# A minibinder interface on a Microcystis DUF433 protein

## The starting design

The target was a DUF433 domain-containing protein from Microcystis, possibly a single domain of it, and the binder was an 87-residue minibinder.

Target sequence: MDWETRITLNPDILVGKPIIKGTRIAVEFIIDLLAQGWSIDEILRNYPGITVEDIQACLSYASVMLKSEKVYAIPA

Starting binder: MNKEAFREFKEAYREFKEAVSRGDKAAEKRAGKRMIRAGKRIYSPSDRVSRLRREVIENMINNLEGYVEEDPERAVEAAEAIIERLQ

Predicted complex (target, then binder):
């Protein structure tokens, strides 16, 4: 998955919170900015070195984590 | 905001950018350390600013700190973004 190559956990950075690989930017922080109405372009201007794909990976990661709370379908 | 710290941050940024452009690694390291120290003083825990504004700047400074030794050209860009947001 694209997020798996762009999102990582490093215990020495932000106490192991999920971050964009190669940065010290937390996935949850990007989501907070989007929730506050920031555009993707505004985020990219404030965080040189990340890409639109990195932002998309943050959303994909969050989507996966939310889906993991679902009741499992039991195979027939 | 600590205006003296922001002035020091901008001065260190100019020295850092100049050092990067000429490849002076010793000057890069000195100016980079000054820049990070000043940046961390721009907002104190007691400042009455919105939590989001403080967190954005703190996050930008923390991210800049990760670049100053490993990717100095990216550090220049990150410092410029901080200055633009604060002025």
């Amino acid at each position: 998955m694209d997020w798996e190559t762009r999102i990582t956990l490093n215990p020495d950075i932000l106490v192991g919170k999920p971050i964009i690989k190669g940065t010290r930017i937390a996935v949850e922080f990007i989501i907070d900015l989007l929730a506050q109405g920031w555009s993707i372009d505004e985020i990219l201007r404030n965080y040189p070195g990340i890409t639109v794909e990195d932002i998309q990976a943050c959303l994909s990661y969050a989507s996966v984590m939310l889906k993991s709370e679902k009741v499992y379908a039991i195979p027939a | 905001m600590n205006k003296e710290a922001f002035r020091e941050f901008k001065e260190a940024y100019r020295e850092f950018k100049e050092a990067v452009s000429r490849g002076d690694k010793a000057a890069e390291k000195r100016a980079g350390k000054r820049m990070i120290r000043a940046g961390k003083r721009i907002y104190s825990p007691s400042d009455r600013v919105s939590r989001l504004r403080r967190e954005v700047i703190e996050n930008m400074i923390n991210n800049l700190e990760g670049y100053v030794e490993e990717d100095p050209e990216r550090a220049v860009e990150a410092a410029e973004a901080i200055i633009e947001r604060l002025q």

Binder helix 3 ran from target Gln36 and Trp38, past Phe29 and Tyr47, to a loop carrying Arg24 and Ile25. Helix 4 lay against target Asn46, Pro48 and Gly49, and also reached Trp38.

Every complex was predicted, and each effect on binding was computed from those models rather than measured. Each step made one swap in the incumbent, the best design so far, and was compared with it. Swaps always refer to binder residues.

## Target Phe29 and the helix 4 face

Step 1, E55W, was disfavored by the calculation. Binder Glu55, on helix 3, had only grazed target Phe29. Tryptophan could in principle stack against that ring, but the variant yielded no reliable binding pose.

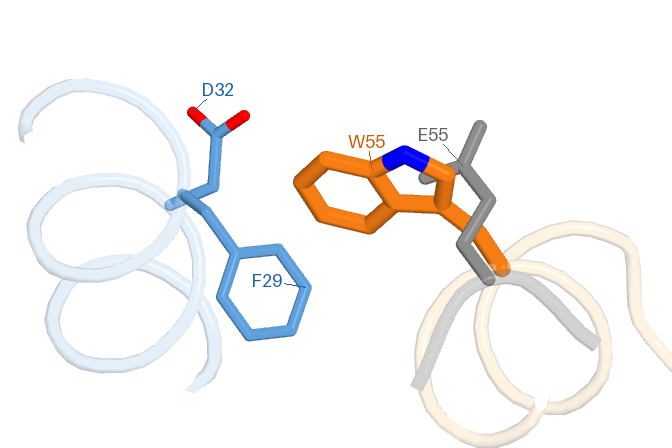
E55W near target Phe29 and Asp32, with the old side chain gray, the new one orange and target residues blue. Dashes in these pictures mark polar contacts in a single prediction; some don't hold up in repeat predictions, and the text doesn't count them.

In step 2, R85W was strongly disfavored. Binder Arg85 had rested against target Trp38 and hydrogen-bonded to Asn46, whereas the tryptophan variant could not be placed with confidence. A rigid ring probably could not replace arginine's flexible stem and polar tip.

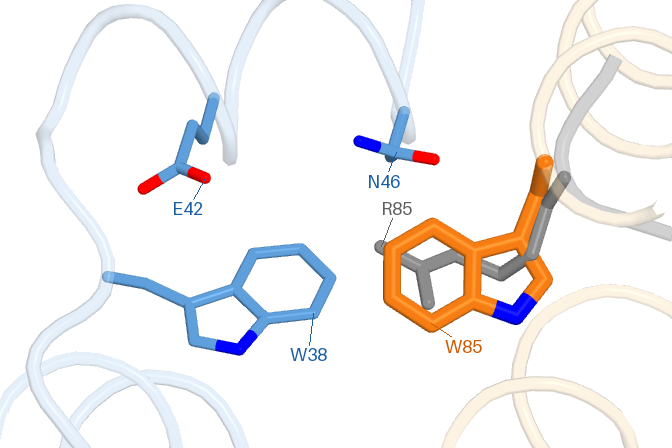
R85W with target Trp38, Glu42 and Asn46.

The calculation weighed heavily against A81F in step 3. The methyl group of binder Ala81 had fitted against target Asn46 and Pro48, and phenylalanine left the docking uncertain.

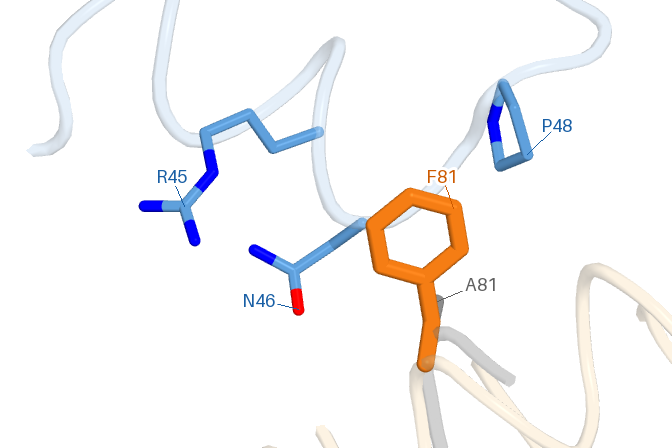
A81F with target Arg45, Asn46 and Pro48.

Step 4, A81W, was also strongly disfavored and produced no dependable complex. Together, these two swaps suggested that helix 4 approached the target too closely here to admit an aromatic ring.

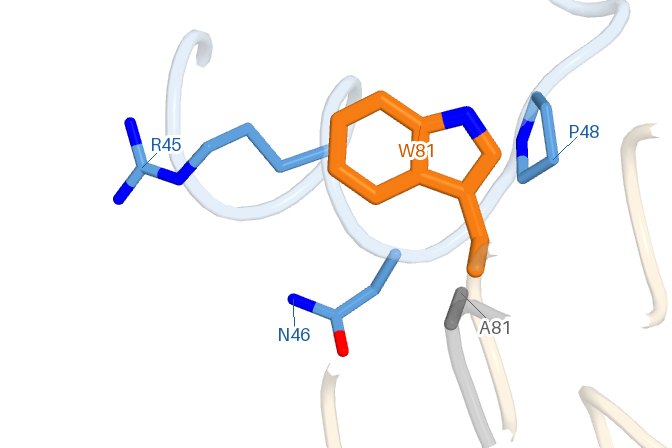
A81W with target Arg45, Asn46 and Pro48.

## Around target Tyr47

Step 5, N59V, was strongly favored and became the incumbent. Binder Asn59 had lain against target Phe29 and Tyr47, hydrogen-bonding to the latter. Valine kept both packing contacts without that bond, suggesting that a compact nonpolar group suited these rings better than an amide, which is costly to strip of water.

Nearby, binder Glu55 settled against Phe29, close to the like charge of target Asp32. Binder Val56 lost contact with Phe29, and Asn63 lost its hydrogen bond to the target Arg24 backbone.

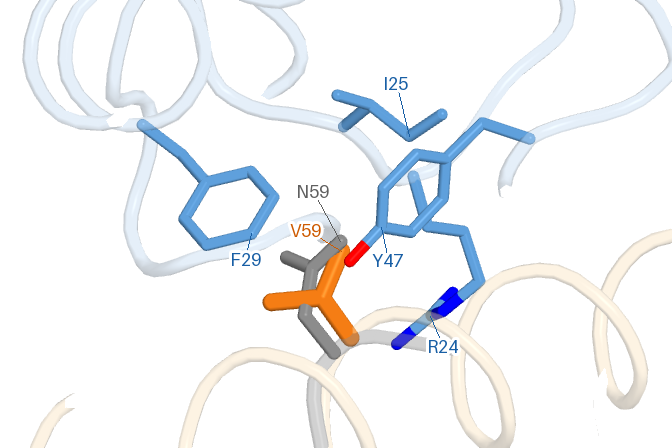
N59V with target Arg24, Ile25, Phe29 and Tyr47.

A78W, in step 6, was disfavored. Binder Ala78 on helix 4 had scarcely reached target Pro48, while tryptophan packed against Tyr47 and Pro48 and hydrogen-bonded to the Pro48 backbone. Binder Leu52 also gained contact with target Leu33, and Asn63 shifted from Ile25 to Arg24. However, binder Tyr67 and Arg74 lost their contacts with Pro48, so the ring may have gained its hold at its neighbors' expense.

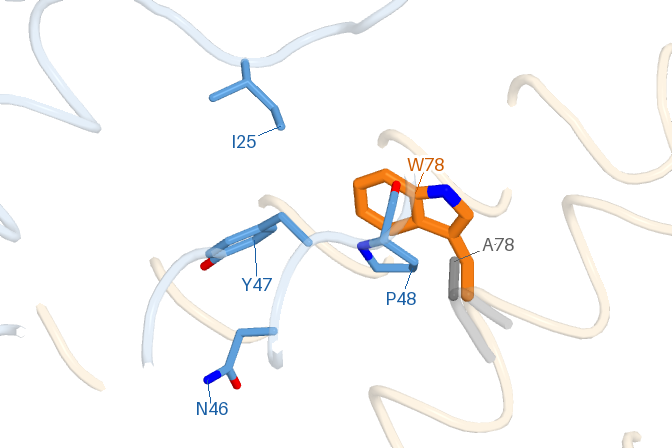
A78W with target Ile25, Asn46, Tyr47 and Pro48.

In step 7, the calculation strongly disfavored M60L. Binder Met60 had nestled against target Asn46 and Tyr47, but with leucine no trustworthy pose emerged. Both side chains are hydrophobic, so the difference probably lay in shape, methionine being unbranched and more flexible.

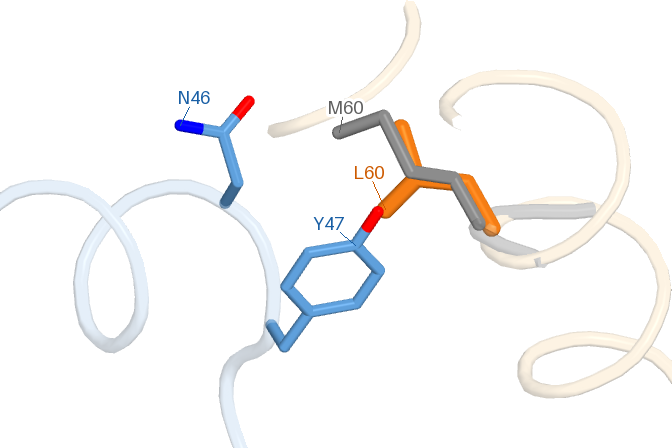
M60L with target Asn46 and Tyr47.

V56Q left the assessment essentially unchanged in step 8 and was not kept. Binder Val56 had touched target Trp38, with a hydrogen bond from its backbone to Tyr47. Glutamine retained both, reached Phe29 and Leu33, and hydrogen-bonded to Gln36, while binder Asn63 gained a bond to the target Pro48 backbone. The cost of burying a polar group may have offset these additions.

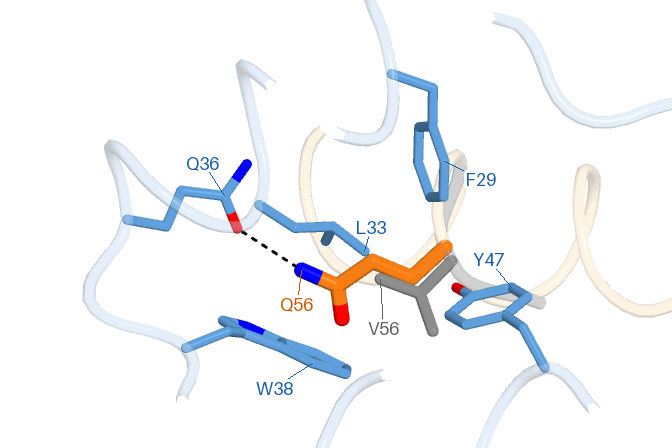
V56Q with target Phe29, Leu33, Gln36, Trp38 and Tyr47.

## The target loops and Phe29

Step 9, N63R, was heavily disfavored. Binder Asn63 had sat against target Ile25, and the arginine variant had no well-defined pose. The longer, positive side chain may have been crowded between the target's loops or repelled by its Arg24.

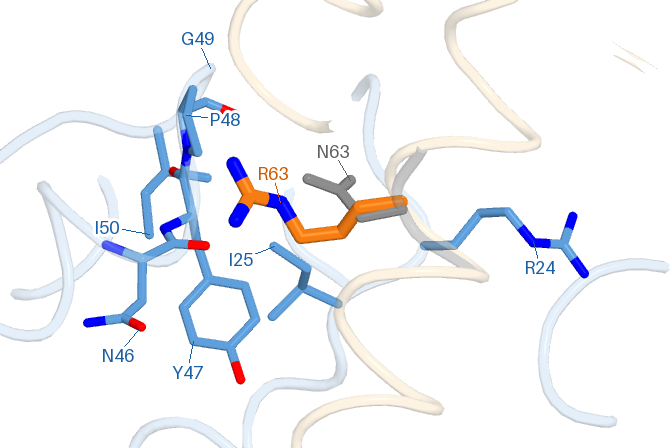
N63R laid onto the earlier design's pose, with target Arg24, Ile25, Tyr47 and Pro48.

The calculation came out strongly against Y67K in step 10. Binder Tyr67 had hydrogen-bonded to the backbone of target Pro48, and lysine bonded to that of Gly22 instead. A new salt bridge between binder Glu65 and target Arg24 evidently did not compensate.

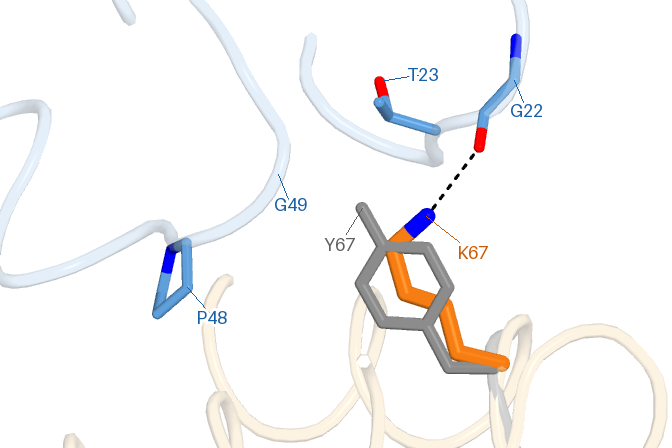
Y67K with target Gly22, Thr23, Pro48 and Gly49.

Step 11 applied E55W to the Val59 incumbent, where it was strongly disfavored. Binder Glu55 now lay against target Phe29 and near Asp32. Although the swap removed that pairing of negative charges, it again gave no credible pose.

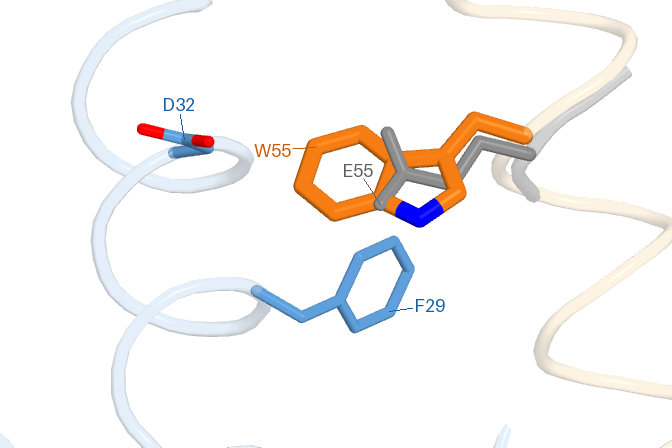
E55W with target Phe29 and Asp32.

In step 12, Y67S was disfavored by a wide margin. Serine lost tyrosine's bond to target Pro48 and found no stable partner. Binder Asn63 bonded to the Pro48 backbone but left Ile25, and binder Ala81 lost contact with Pro48. Since neither lysine nor serine sufficed, tyrosine's ring may have helped hold this region in shape.

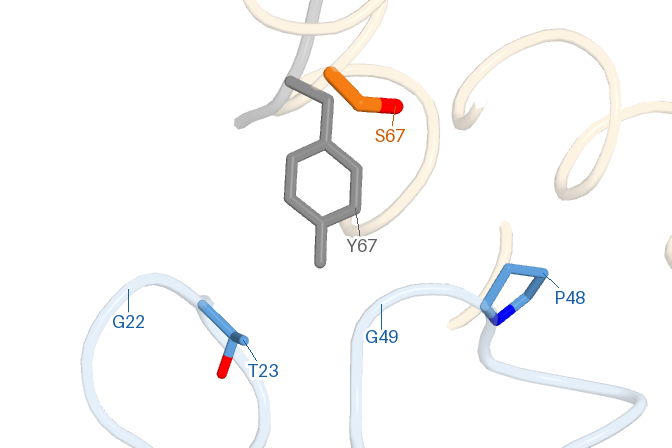
Y67S with target Gly22, Thr23, Pro48 and Gly49.

E55F was strongly disfavored in step 13. Replacing binder Glu55, which lay on target Phe29 near Asp32, again left the complex poorly defined. As with tryptophan, the ring may have been too bulky for the site.

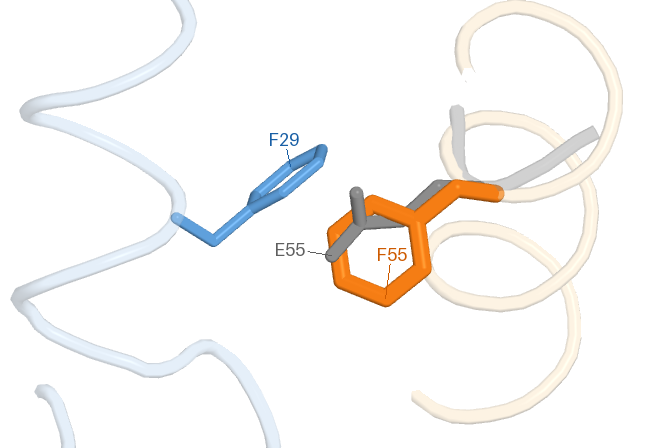
E55F laid onto the earlier design's pose, with target Phe29.

Step 14, V59F, was sharply disfavored. Binder Val59 had fitted against target Phe29 and Tyr47, but phenylalanine gave no convincing pose. Across asparagine, valine and phenylalanine, the site appeared to prefer a side chain that was both nonpolar and small.

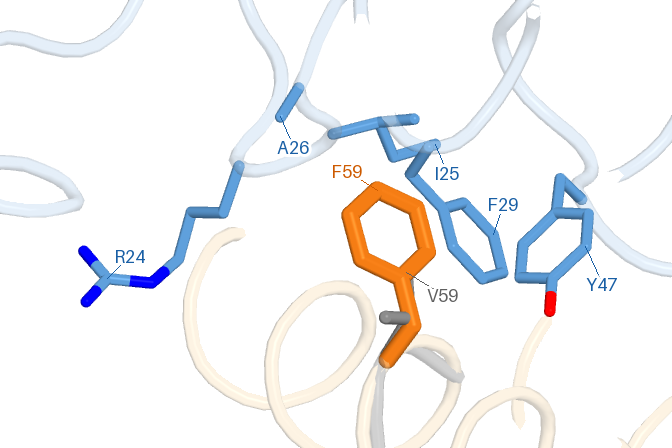
V59F laid onto the earlier design's pose, with target Arg24, Ile25, Phe29 and Tyr47.

## Behind helix 3 and beside target Pro48

The calculation favored I57L in step 15, and it became the incumbent. Neither residue at this helix 3 position touched the target consistently, though binder Asn63 regained its hydrogen bond to the target Arg24 backbone. Any effect was presumably indirect, perhaps through internal packing or leucine's greater tendency to form helices.

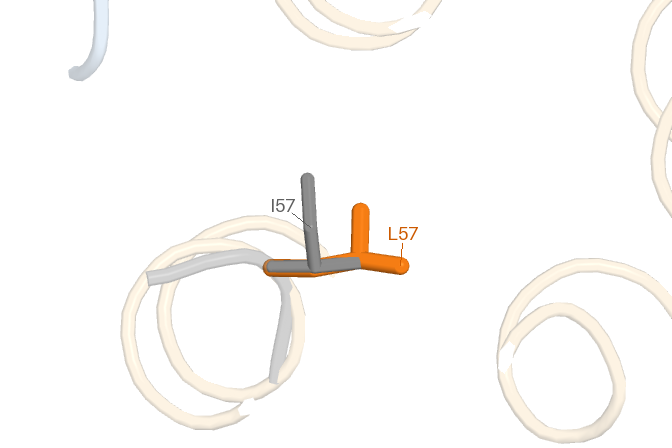
I57L, with no target residue close enough to be drawn.

Step 16, E77I, was favored and carried forward. Binder Glu77 and its replacement both packed against target Pro48, whose nonpolar ring plausibly suited isoleucine better than a charged side chain. Meanwhile, binder Tyr67 lost its bond to Pro48, Arg74 left target Gly49, and Ala81 left Asn46. The Tyr67 hydrogen bond was therefore dispensable in this design.

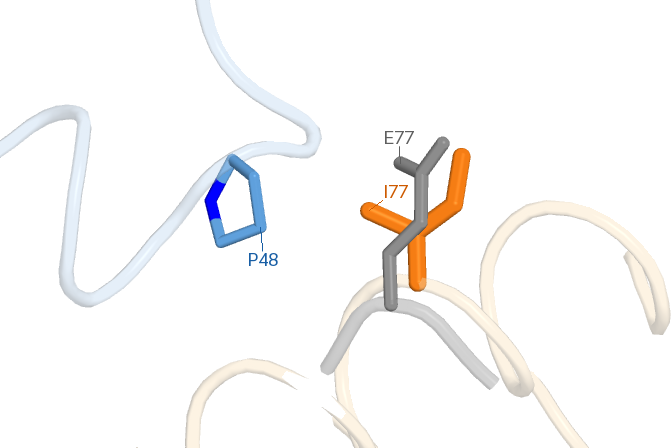
E77I with target Pro48.

## The complete interface

The best design combined N59V, I57L and E77I. It was strongly favored over the start, and its interface was predicted with confidence.

Final binder: MNKEAFREFKEAYREFKEAVSRGDKAAEKRAGKRMIRAGKRIYSPSDRVSRLRREVLEVMINNLEGYVEEDPERAVIAAEAIIERLQ

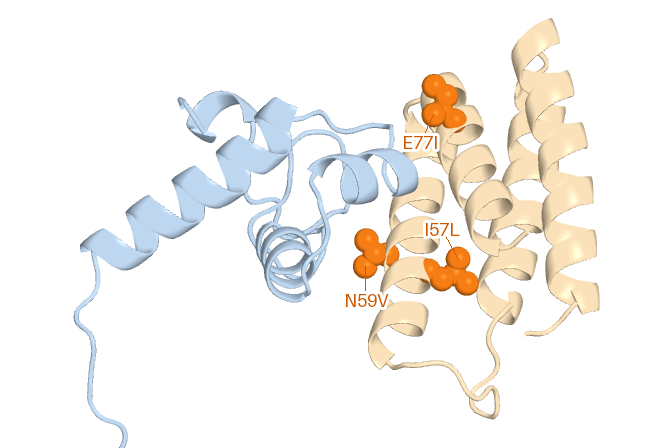
The whole final complex, with the target pale blue, the binder pale orange and side chains that differ from the start as orange spheres.

The predictions favored closely fitting nonpolar side chains at the center: binder Val59 on target Phe29 and Tyr47, Met60 on Asn46 and Tyr47, and Ile77 and the small Ala81 on Pro48. Around them, hydrogen bonds linked binder Asn63 to the target Arg24 backbone, Arg85 to Asn46, and the Val56 backbone to Tyr47. Binder Leu52, Glu55, Val56 and Asn62 covered target Gln36, Phe29, Trp38 and Arg24, respectively. Position 56 tolerated glutamine, while leucine at 57 and tyrosine at 67 were preferred despite making no steady target contact in the final model.

The predictions argued against the large aromatic rings tried at binder positions 55, 59, 78, 81 and 85, and against leucine at 60, arginine at 63, and lysine or serine at 67. On this surface, a good match of size and polarity appeared to matter more than additional contacts.